The target is a disease resistance protein of the CC-NBS-LRR class family from Prunus dulcis, possibly a single domain of it.

Target sequence: MANLAKLEFAALDLSGDNYLSWVLDAKIHLRANGLGQTIVDENDASPEENAKAMIFLRRHIHEALKSEYVVVDEPLVLWKALGERYDHQRTVTLPRARYE

Starting nanobody, numbered sequentially along the chain: EVQLVESGGGLVQPGGSLRLSCAASGVTYPVRATGWFRQAPGKGREFVATHKTDGGIDRTNYADSVKGRFTISRDNAGNSVYLQMNSLRAEDTAVYYCLFEVAISKRPTNAKLYWGQGTQVTVSS

A model of the two together, with the target as the first chain:
């Protein structure tokens, strides 16, 4: 993507329909920027690395998700929370986004 | 396993007050942050208030819609969080959920979010 004002890939939808592709794209971009360890359990990421990863992740998720997870300032915590919400293989997706 | 139980919801008239409580059990490592969120019918979940401790310094933050009317607080043991809701309005009607961010190890990035089951608040004239 040549335009810095554009997202590198689609932001995570509130529905989670694009969750699997979002995960793959996010992992690739974090690795490419030297931030791959920030979303791995038991990592030794620095505060600076974690801040960079948080900025990146927040840019690539739906505004409603940013608001819902406003308490979170560490990428591993956010990463795991999104997995619990949208990864139907191992977690129950929280239905709160569907109370409409 | 960490479990959260909200209480204190109910029916109240406009201008009234309620105090929500959320008690955590099964907490082994420190609670790093707490918060309250709400979801009204037909809407997404909305941030209400947070209390976060960083290096012994407590910080609170509020949604603009509740500033000056709602107060988040935490007991001295840190395993319960409260939301004092004053001057309630019809638009405050929602299911209120508490949130705890609890460490799962001594590493700075190792924490997990826990949500309560929700308590209904209804403000009706």
């Amino acid at each position: 993507m040549a335009n810095l004002a554009k997202l590198e890939f689609a932001a995570l939808d509130l529905s989670g329909d694009n969750y699997l592709s979002w995960v793959l794209d996010a992992k690739i971009h974090l690795r490419a920027n030297g931030l791959g360890q920030t979303i791995v359990d038991e990592n030794d990421a620095s505060p600076e690395e974690n801040a960079k990863a948080m900025i990146f992740l927040r840019r690539h998720i739906h505004e409603a998700l940013k608001s819902e997870y406003v308490v979170v300032d560490e990428p591993l915590v956010l990463w795991k929370a999104l997995g619990e919400r949208y990864d139907h293989q191992r977690t129950v997706t929280l239905p709160r986004a569907r109370y409409e | 396993e960490v479990q959260l139980v909200e209480s204190g919801g109910g029916l109240v008239q406009p201008g009234g007050s309620l105090r929500l409580s959320c008690a955590a059990s099964g907490v082994t490592y420190p609670v790093r942050a707490t918060g309250w969120f709400r979801q009204a019918p037909g809407k997404g979940r909305e941030f209400v208030a947070t209390h976060k401790t960083d290096g012994g310094i407590d910080r609170t933050n509020y949604a603009d819609s509740v500033k000056g009317r709602f107060t988040i607080s935490r007991d001295n043991a840190g395993n319960s969080v409260y939301l004092q809701m004053n001057s309630l309005r019809a638009e405050d009607t929602a299911v209120y959920y508490c949130l705890f961010e609890v460490a799962i190890s001594k590493r700075p990035t190792n924490a997990k979010l826990y949500w309560g089951q929700g308590t209904q608040v209804t403000v009706s004239s």

All structures and binding outcomes here are computed predictions, and none has been checked by experiment.

The first candidate combines p.Arg107Lys and p.Leu113Phe in the binder's CDR3. Arg107 forms salt bridges with the target's Glu42 and Asp44 and hydrogen-bonds to its Asn43 backbone, while Leu113 rests against target residues Tyr69, Val72, Val77 and Ala81. Computed binding goes down sharply. No reliable pose emerges; lysine may lack arginine's hydrogen-bonding reach, or the phenyl ring may crowd the hydrophobic patch.

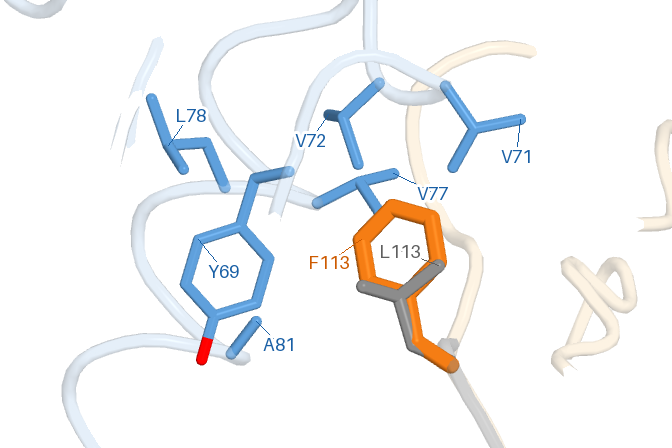
Binder substitution p.Leu113Phe is overlaid on the earlier pose near target Tyr69, Val72, Val77 and Ala81, with the old side chain gray, the new one orange and target residues blue. Each close-up shows one of several predicted models, with close polar atoms joined by dashes; only those that persist from model to model count as bonds in the text.

Next, p.Leu99Gly removes a CDR3 side chain that leans on the target's Val71. This candidate is a much poorer predicted binder. It has no dependable placement, plausibly because glycine leaves a hydrophobic gap and loosens the base of the loop.

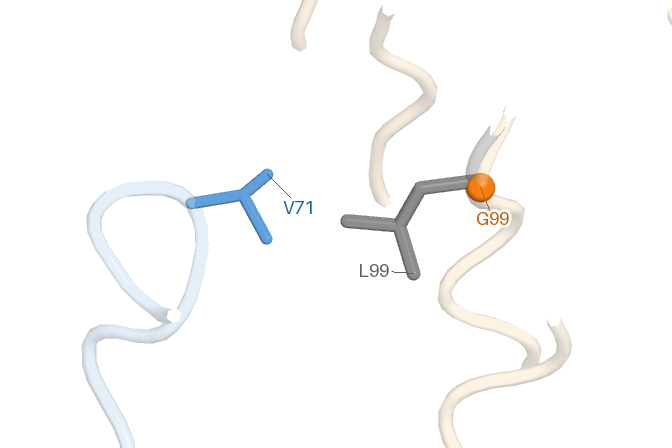
Binder p.Leu99Gly is overlaid on the earlier pose beside target Val71.

In CDR2, p.Thr50Val alters another neighbor of target Val71, and in CDR3, p.Asn110Gln lengthens a residue hydrogen-bonded to target Glu42. The modelled interaction gets weaker. The pose is uncertain, and either the lost hydroxyl or the displaced amide could be responsible.

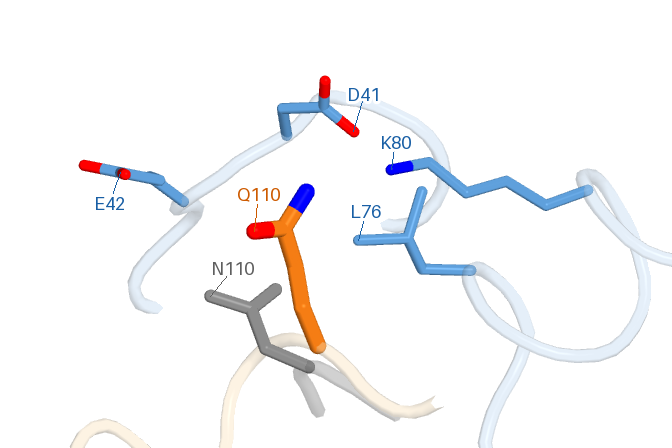
Binder p.Asn110Gln is shown with target Asp41, Glu42, Leu76 and Lys80.

The pair p.Arg32Tyr and p.Asn110Asp replaces CDR1's salt bridge partner for target Glu74 and the same hydrogen-bonding asparagine. Computed binding stays about level. The nanobody sits differently, with Tyr32 against the target's Leu24 and Asp110 grazing its Lys27, so this says little about the original site. The parent sequence is kept.

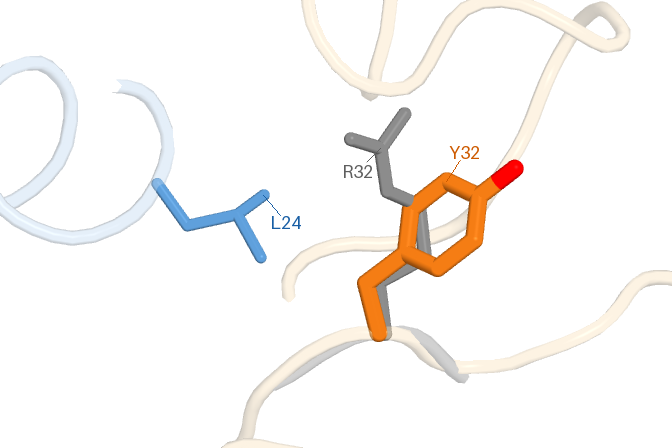
Binder p.Arg32Tyr is shown near target Leu24, with the old binder overlaid on the new pose.

Another candidate joins p.Lys52Val with p.Leu113His. Lys52, in CDR2, hydrogen-bonds to the target's Val71 backbone and pairs with its Asp73, while Leu113 covers the hydrophobic patch. The pair is predicted to weaken binding greatly. No convincing pose remains. Valine cannot make lysine's polar bonds, and histidine is rather polar for that patch, so either could contribute.

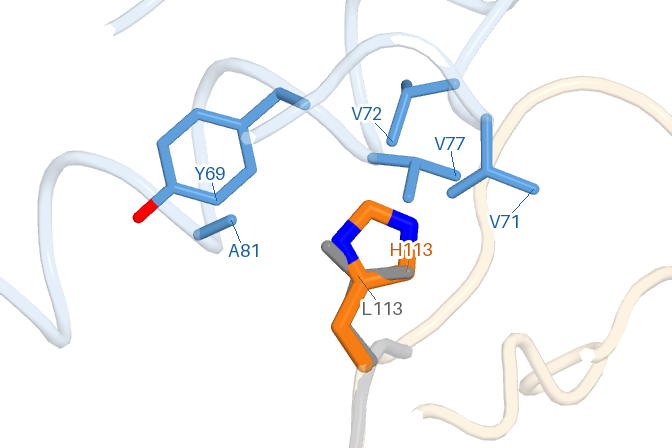
Binder p.Leu113His is overlaid on the earlier pose near target Tyr69, Val72 and Val77.

Within CDR3, p.Glu101Ala removes a negative charge near the target's likewise negative Glu74, and p.Ala103Leu enlarges a residue with no consistent target contact. Computed binding goes down. The placement is unreliable and the contacts offer no explanation, though the bulkier Leu103 might mask any relief from repulsion.

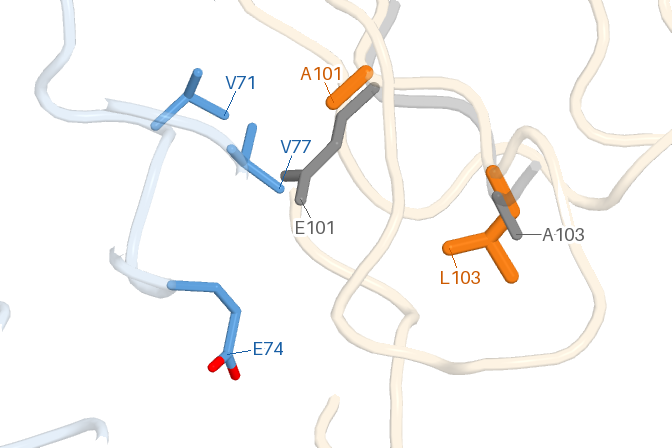
Binder p.Glu101Ala and p.Ala103Leu appear with target Val71, Glu74 and Val77.

The substitutions p.Pro108Arg and p.Thr109Ser also lie in CDR3, where Pro108 skims target Glu74 and Thr109 lightly brushes target residues including Asn43 and Leu76. The modelled interaction gets stronger. Arg108 lies against the target's Glu74 and forms salt bridges with it and Asp73, while Ser109 remains marginal. Charge complementarity is the likely benefit, although binder Arg32 and Arg45 lose their salt bridges to target Glu74 and Glu68. Both substitutions enter the parent sequence.

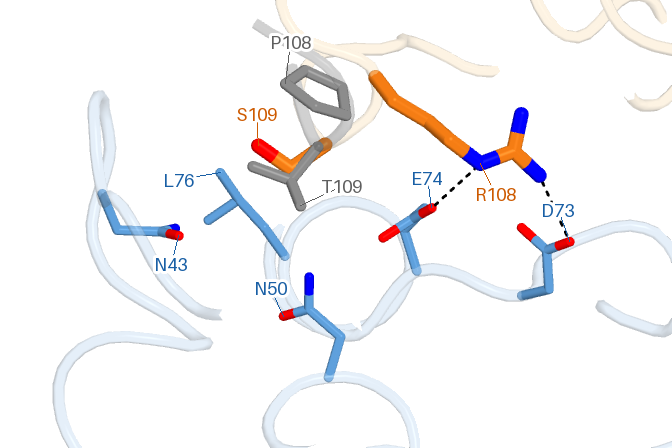
Binder p.Pro108Arg and p.Thr109Ser are shown with target Asn43, Asp73, Glu74 and Leu76.

Then p.Arg108Lys and p.Ser109Glu revisit that acid-binding arginine and its lightly engaged neighbor. The result is a poorer predicted binder. Lys108 holds the target's Glu74 but not Asp73, while Glu109 hydrogen-bonds to the target's Asn43 backbone and meets its Leu76. The lost bridge, or a long acidic side chain on an acidic surface, may outweigh those gains.

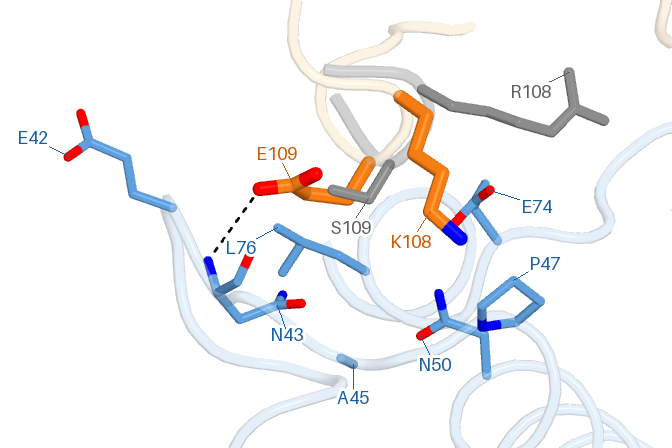
Binder p.Arg108Lys and p.Ser109Glu appear with target Glu42, Asn43, Glu74 and Leu76.

On its own, p.Arg108Gly deletes the side chain bridging target Asp73 and Glu74. Computed binding goes down. Gly108 makes no lasting contact, and binder Arg107 lets go of target Glu42, Asn43 and Asp44. Binder Arg32 regains target Glu74 and binder Asn110 meets target Leu76, apparently without compensating. Arg108 may therefore steady the loop as well as supply charge.

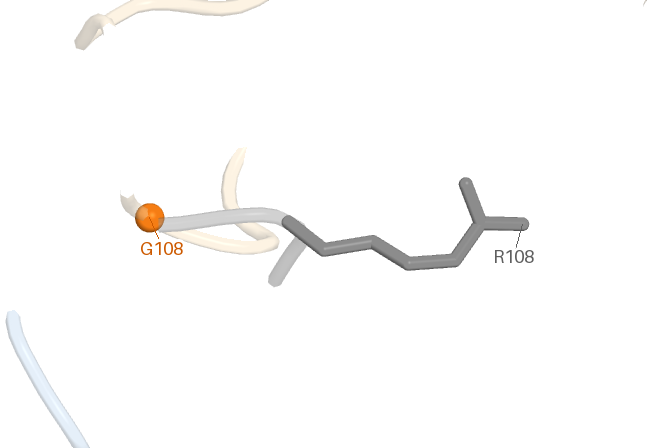
Binder p.Arg108Gly is shown with the old binder overlaid on the new pose and no target residue close enough to draw.

With p.Glu101Ser and p.Leu113Gly, two CDR3 residues shrink. Glu101 only grazes the target's Val71, Val72 and Val77, whereas Leu113 nestles against its Tyr69, Val72 and Val77. The modelled interaction gets far weaker. No trustworthy pose is found, perhaps because glycine leaves the hydrophobic patch uncovered, though the serine may contribute.

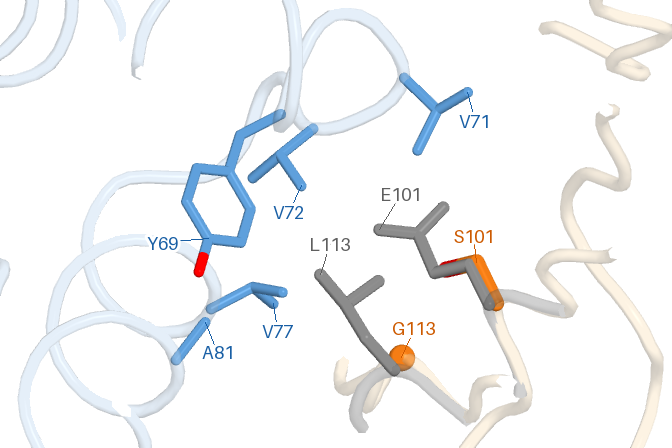
Binder p.Glu101Ser and p.Leu113Gly are overlaid on the earlier pose near target Tyr69, Val71, Val72 and Val77.

The combination of p.Arg108Ser and p.Leu113Phe changes the binder's contacts with both the target's Asp73 and Glu74 and its hydrophobic patch. It is predicted to weaken binding severely. The pose is unresolved, and lost charge cannot be separated from added aromatic bulk.

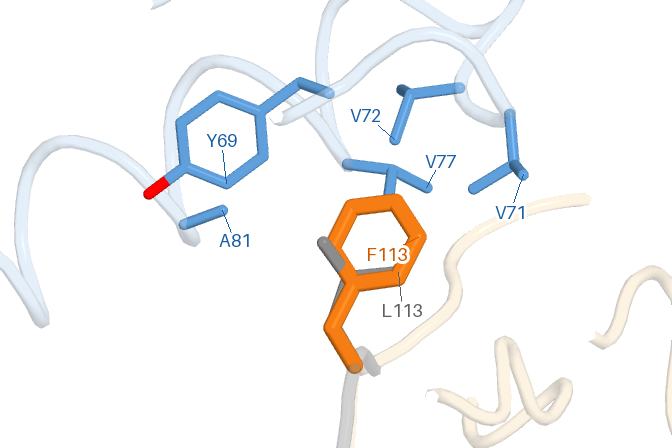
Binder p.Leu113Phe is overlaid on the earlier pose near target Tyr69, Val72 and Val77.

The single substitution p.Ile104Leu moves the branch point of a CDR3 side chain that just reaches target Lys80. Computed binding goes up. Leu104 has no regular target contact, but binder Ser109 now settles against target Leu76, suggesting an indirect effect on loop shape. Leu104 joins the parent sequence.

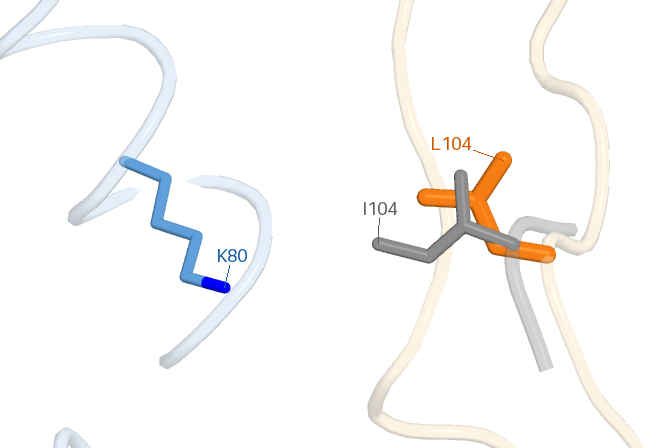
Binder p.Ile104Leu is shown near target Lys80.

Now p.Leu113Trp puts a large aromatic group where leucine contacts the target's Tyr69 and Val72. This is a far poorer predicted binder. No credible pose survives. With nothing else changed, position 113 is directly implicated, and the indole probably does not fit.

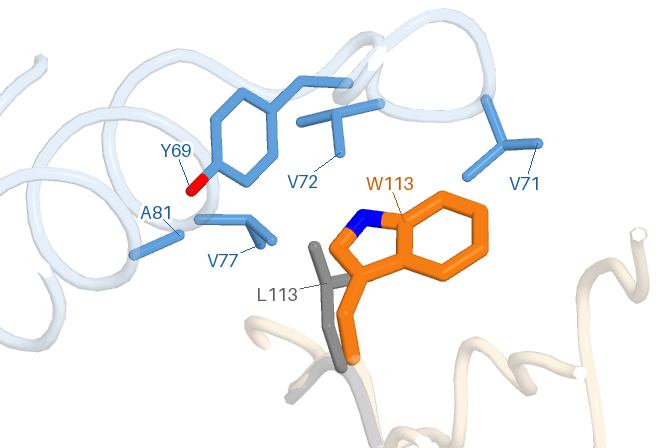
Binder p.Leu113Trp is overlaid on the earlier pose near target Tyr69, Val72 and Val77.

In the following candidate, p.Leu99Ile reshapes a contact with target Val71, and p.Ala111Gly trims a CDR3 residue at the edge of target Val77. Computed binding goes down steeply. The model finds no firm placement. Isoleucine's branching near the backbone may pack badly, or glycine may make the loop too flexible.

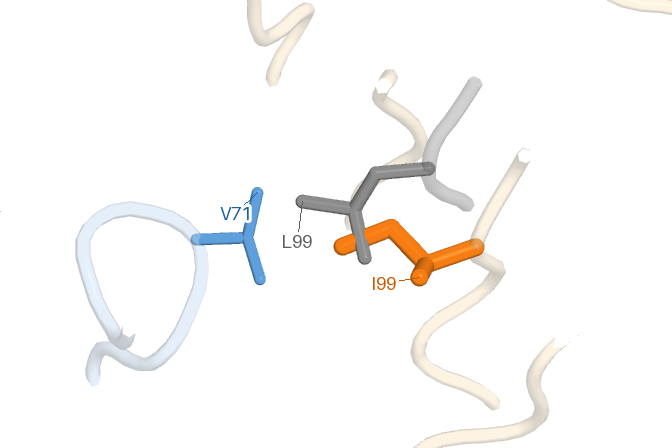
Binder p.Leu99Ile is shown beside target Val71.

Pairing p.Arg108Asp with p.Ala111Gly reverses the charge facing target Asp73 and Glu74 and again removes the methyl near target Val77. The modelled interaction gets much weaker. No pose is well supported. Repulsion between acids is plausible, but Gly111 also featured in the preceding large drop.

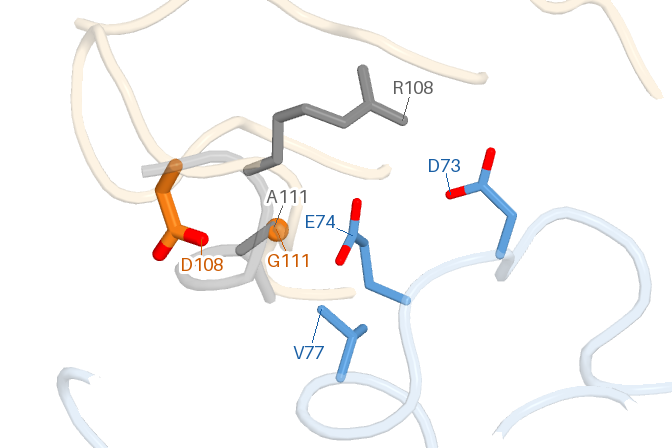
Binder p.Arg108Asp and p.Ala111Gly are overlaid on the earlier pose near target Asp73, Glu74 and Val77.

The substitutions p.Glu101Leu and p.Ser109Asp change the glutamate skirting target Val71, Val72 and Val77 and the serine resting on target Leu76. Together they are predicted to strengthen binding. Leu101 packs against the target's Val71, while Asp109 keeps the Leu76 contact and hydrogen-bonds to target Asn43. In the binder's framework, Phe37 gains target Ser67 while Phe47 releases target Ser67 and Val70; binder Arg107 also loses its bridge to target Asp44. Better hydrophobic cover, the new hydrogen bond or both may explain the gain, and both substitutions pass into the parent sequence.

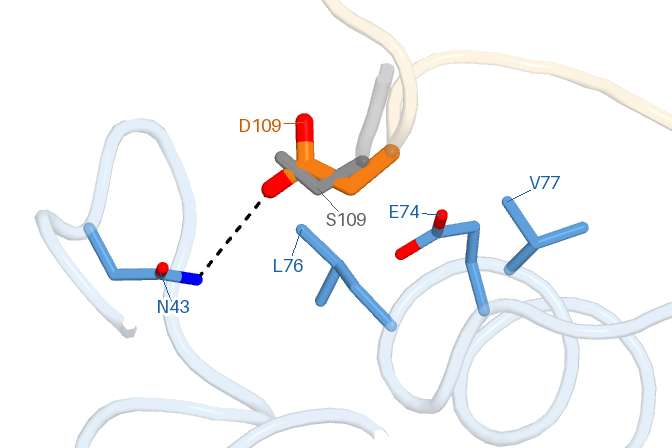
Binder p.Ser109Asp appears with target Asn43, Glu74, Leu76 and Val77.

A further candidate carries p.Asp109Ser and p.Lys112Asn. Asp109 engages target Asn43 and Leu76, and Lys112, also in CDR3, forms a salt bridge with target Glu84. Computed binding goes down by a wide margin. Ser109 retains only Leu76, Asn112 makes no stable contact, and binder Lys52 loses its hydrogen bond to the target's Val71 backbone. Since earlier parent sequences tolerated Ser109, the missing lysine is the stronger suspect, though it is not tested alone.

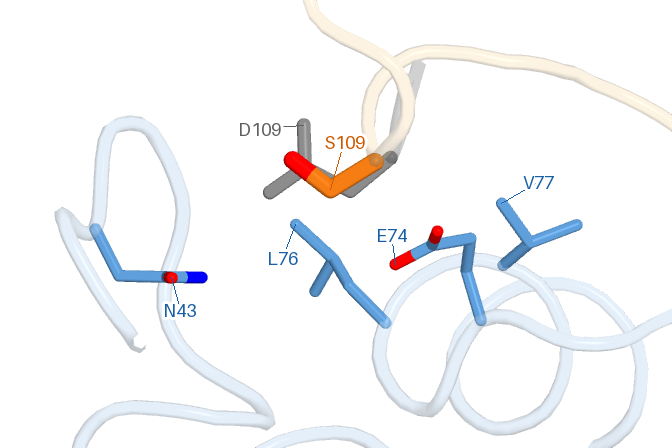
Binder p.Asp109Ser appears with target Asn43, Glu74, Leu76 and Val77.

The best design overall carries p.Glu101Leu, p.Ile104Leu, p.Pro108Arg and p.Thr109Asp. It is a far better predicted binder than the starting nanobody, though its modelled interface is only moderately certain.

Final sequence: EVQLVESGGGLVQPGGSLRLSCAASGVTYPVRATGWFRQAPGKGREFVATHKTDGGIDRTNYADSVKGRFTISRDNAGNSVYLQMNSLRAEDTAVYYCLFLVALSKRRDNAKLYWGQGTQVTVSS

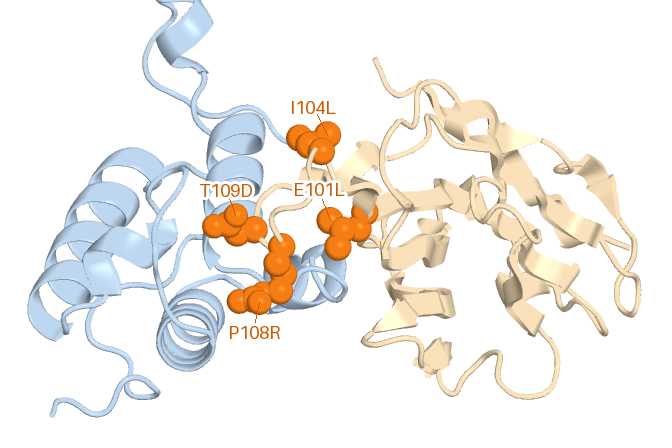
The final complex shows the target in pale blue and the binder in pale orange, with side chains that differ from the start as orange spheres.

The predictions favor a binder that combines snug hydrophobic packing with well-placed positive charges. The target's Val71 is surrounded by binder Ala33, Thr50, Leu99 and Leu101, and its Tyr69 meets binder Leu113. Leucine is preferred at 99 and 113 in every comparison made. Framework residues Phe37, Arg45 and Trp115 add packing against target Glu68.

For the target's acids, the models favor binder Lys52 at Asp73, Arg108 at Glu74 and Lys112 at Glu84, with binder Arg107 lying along target Glu42 and Asn43. At binder position 109, a short aspartate can reach target Asn43 and Leu76, while leucine at 104 appears to help indirectly. The clearest things to avoid are glycine at 99 or 108 and tryptophan at 113. Other replacements of Leu113, glycine at 111, an acid at 108 and loss of either interface lysine also look unfavorable, though that evidence comes only from paired substitutions.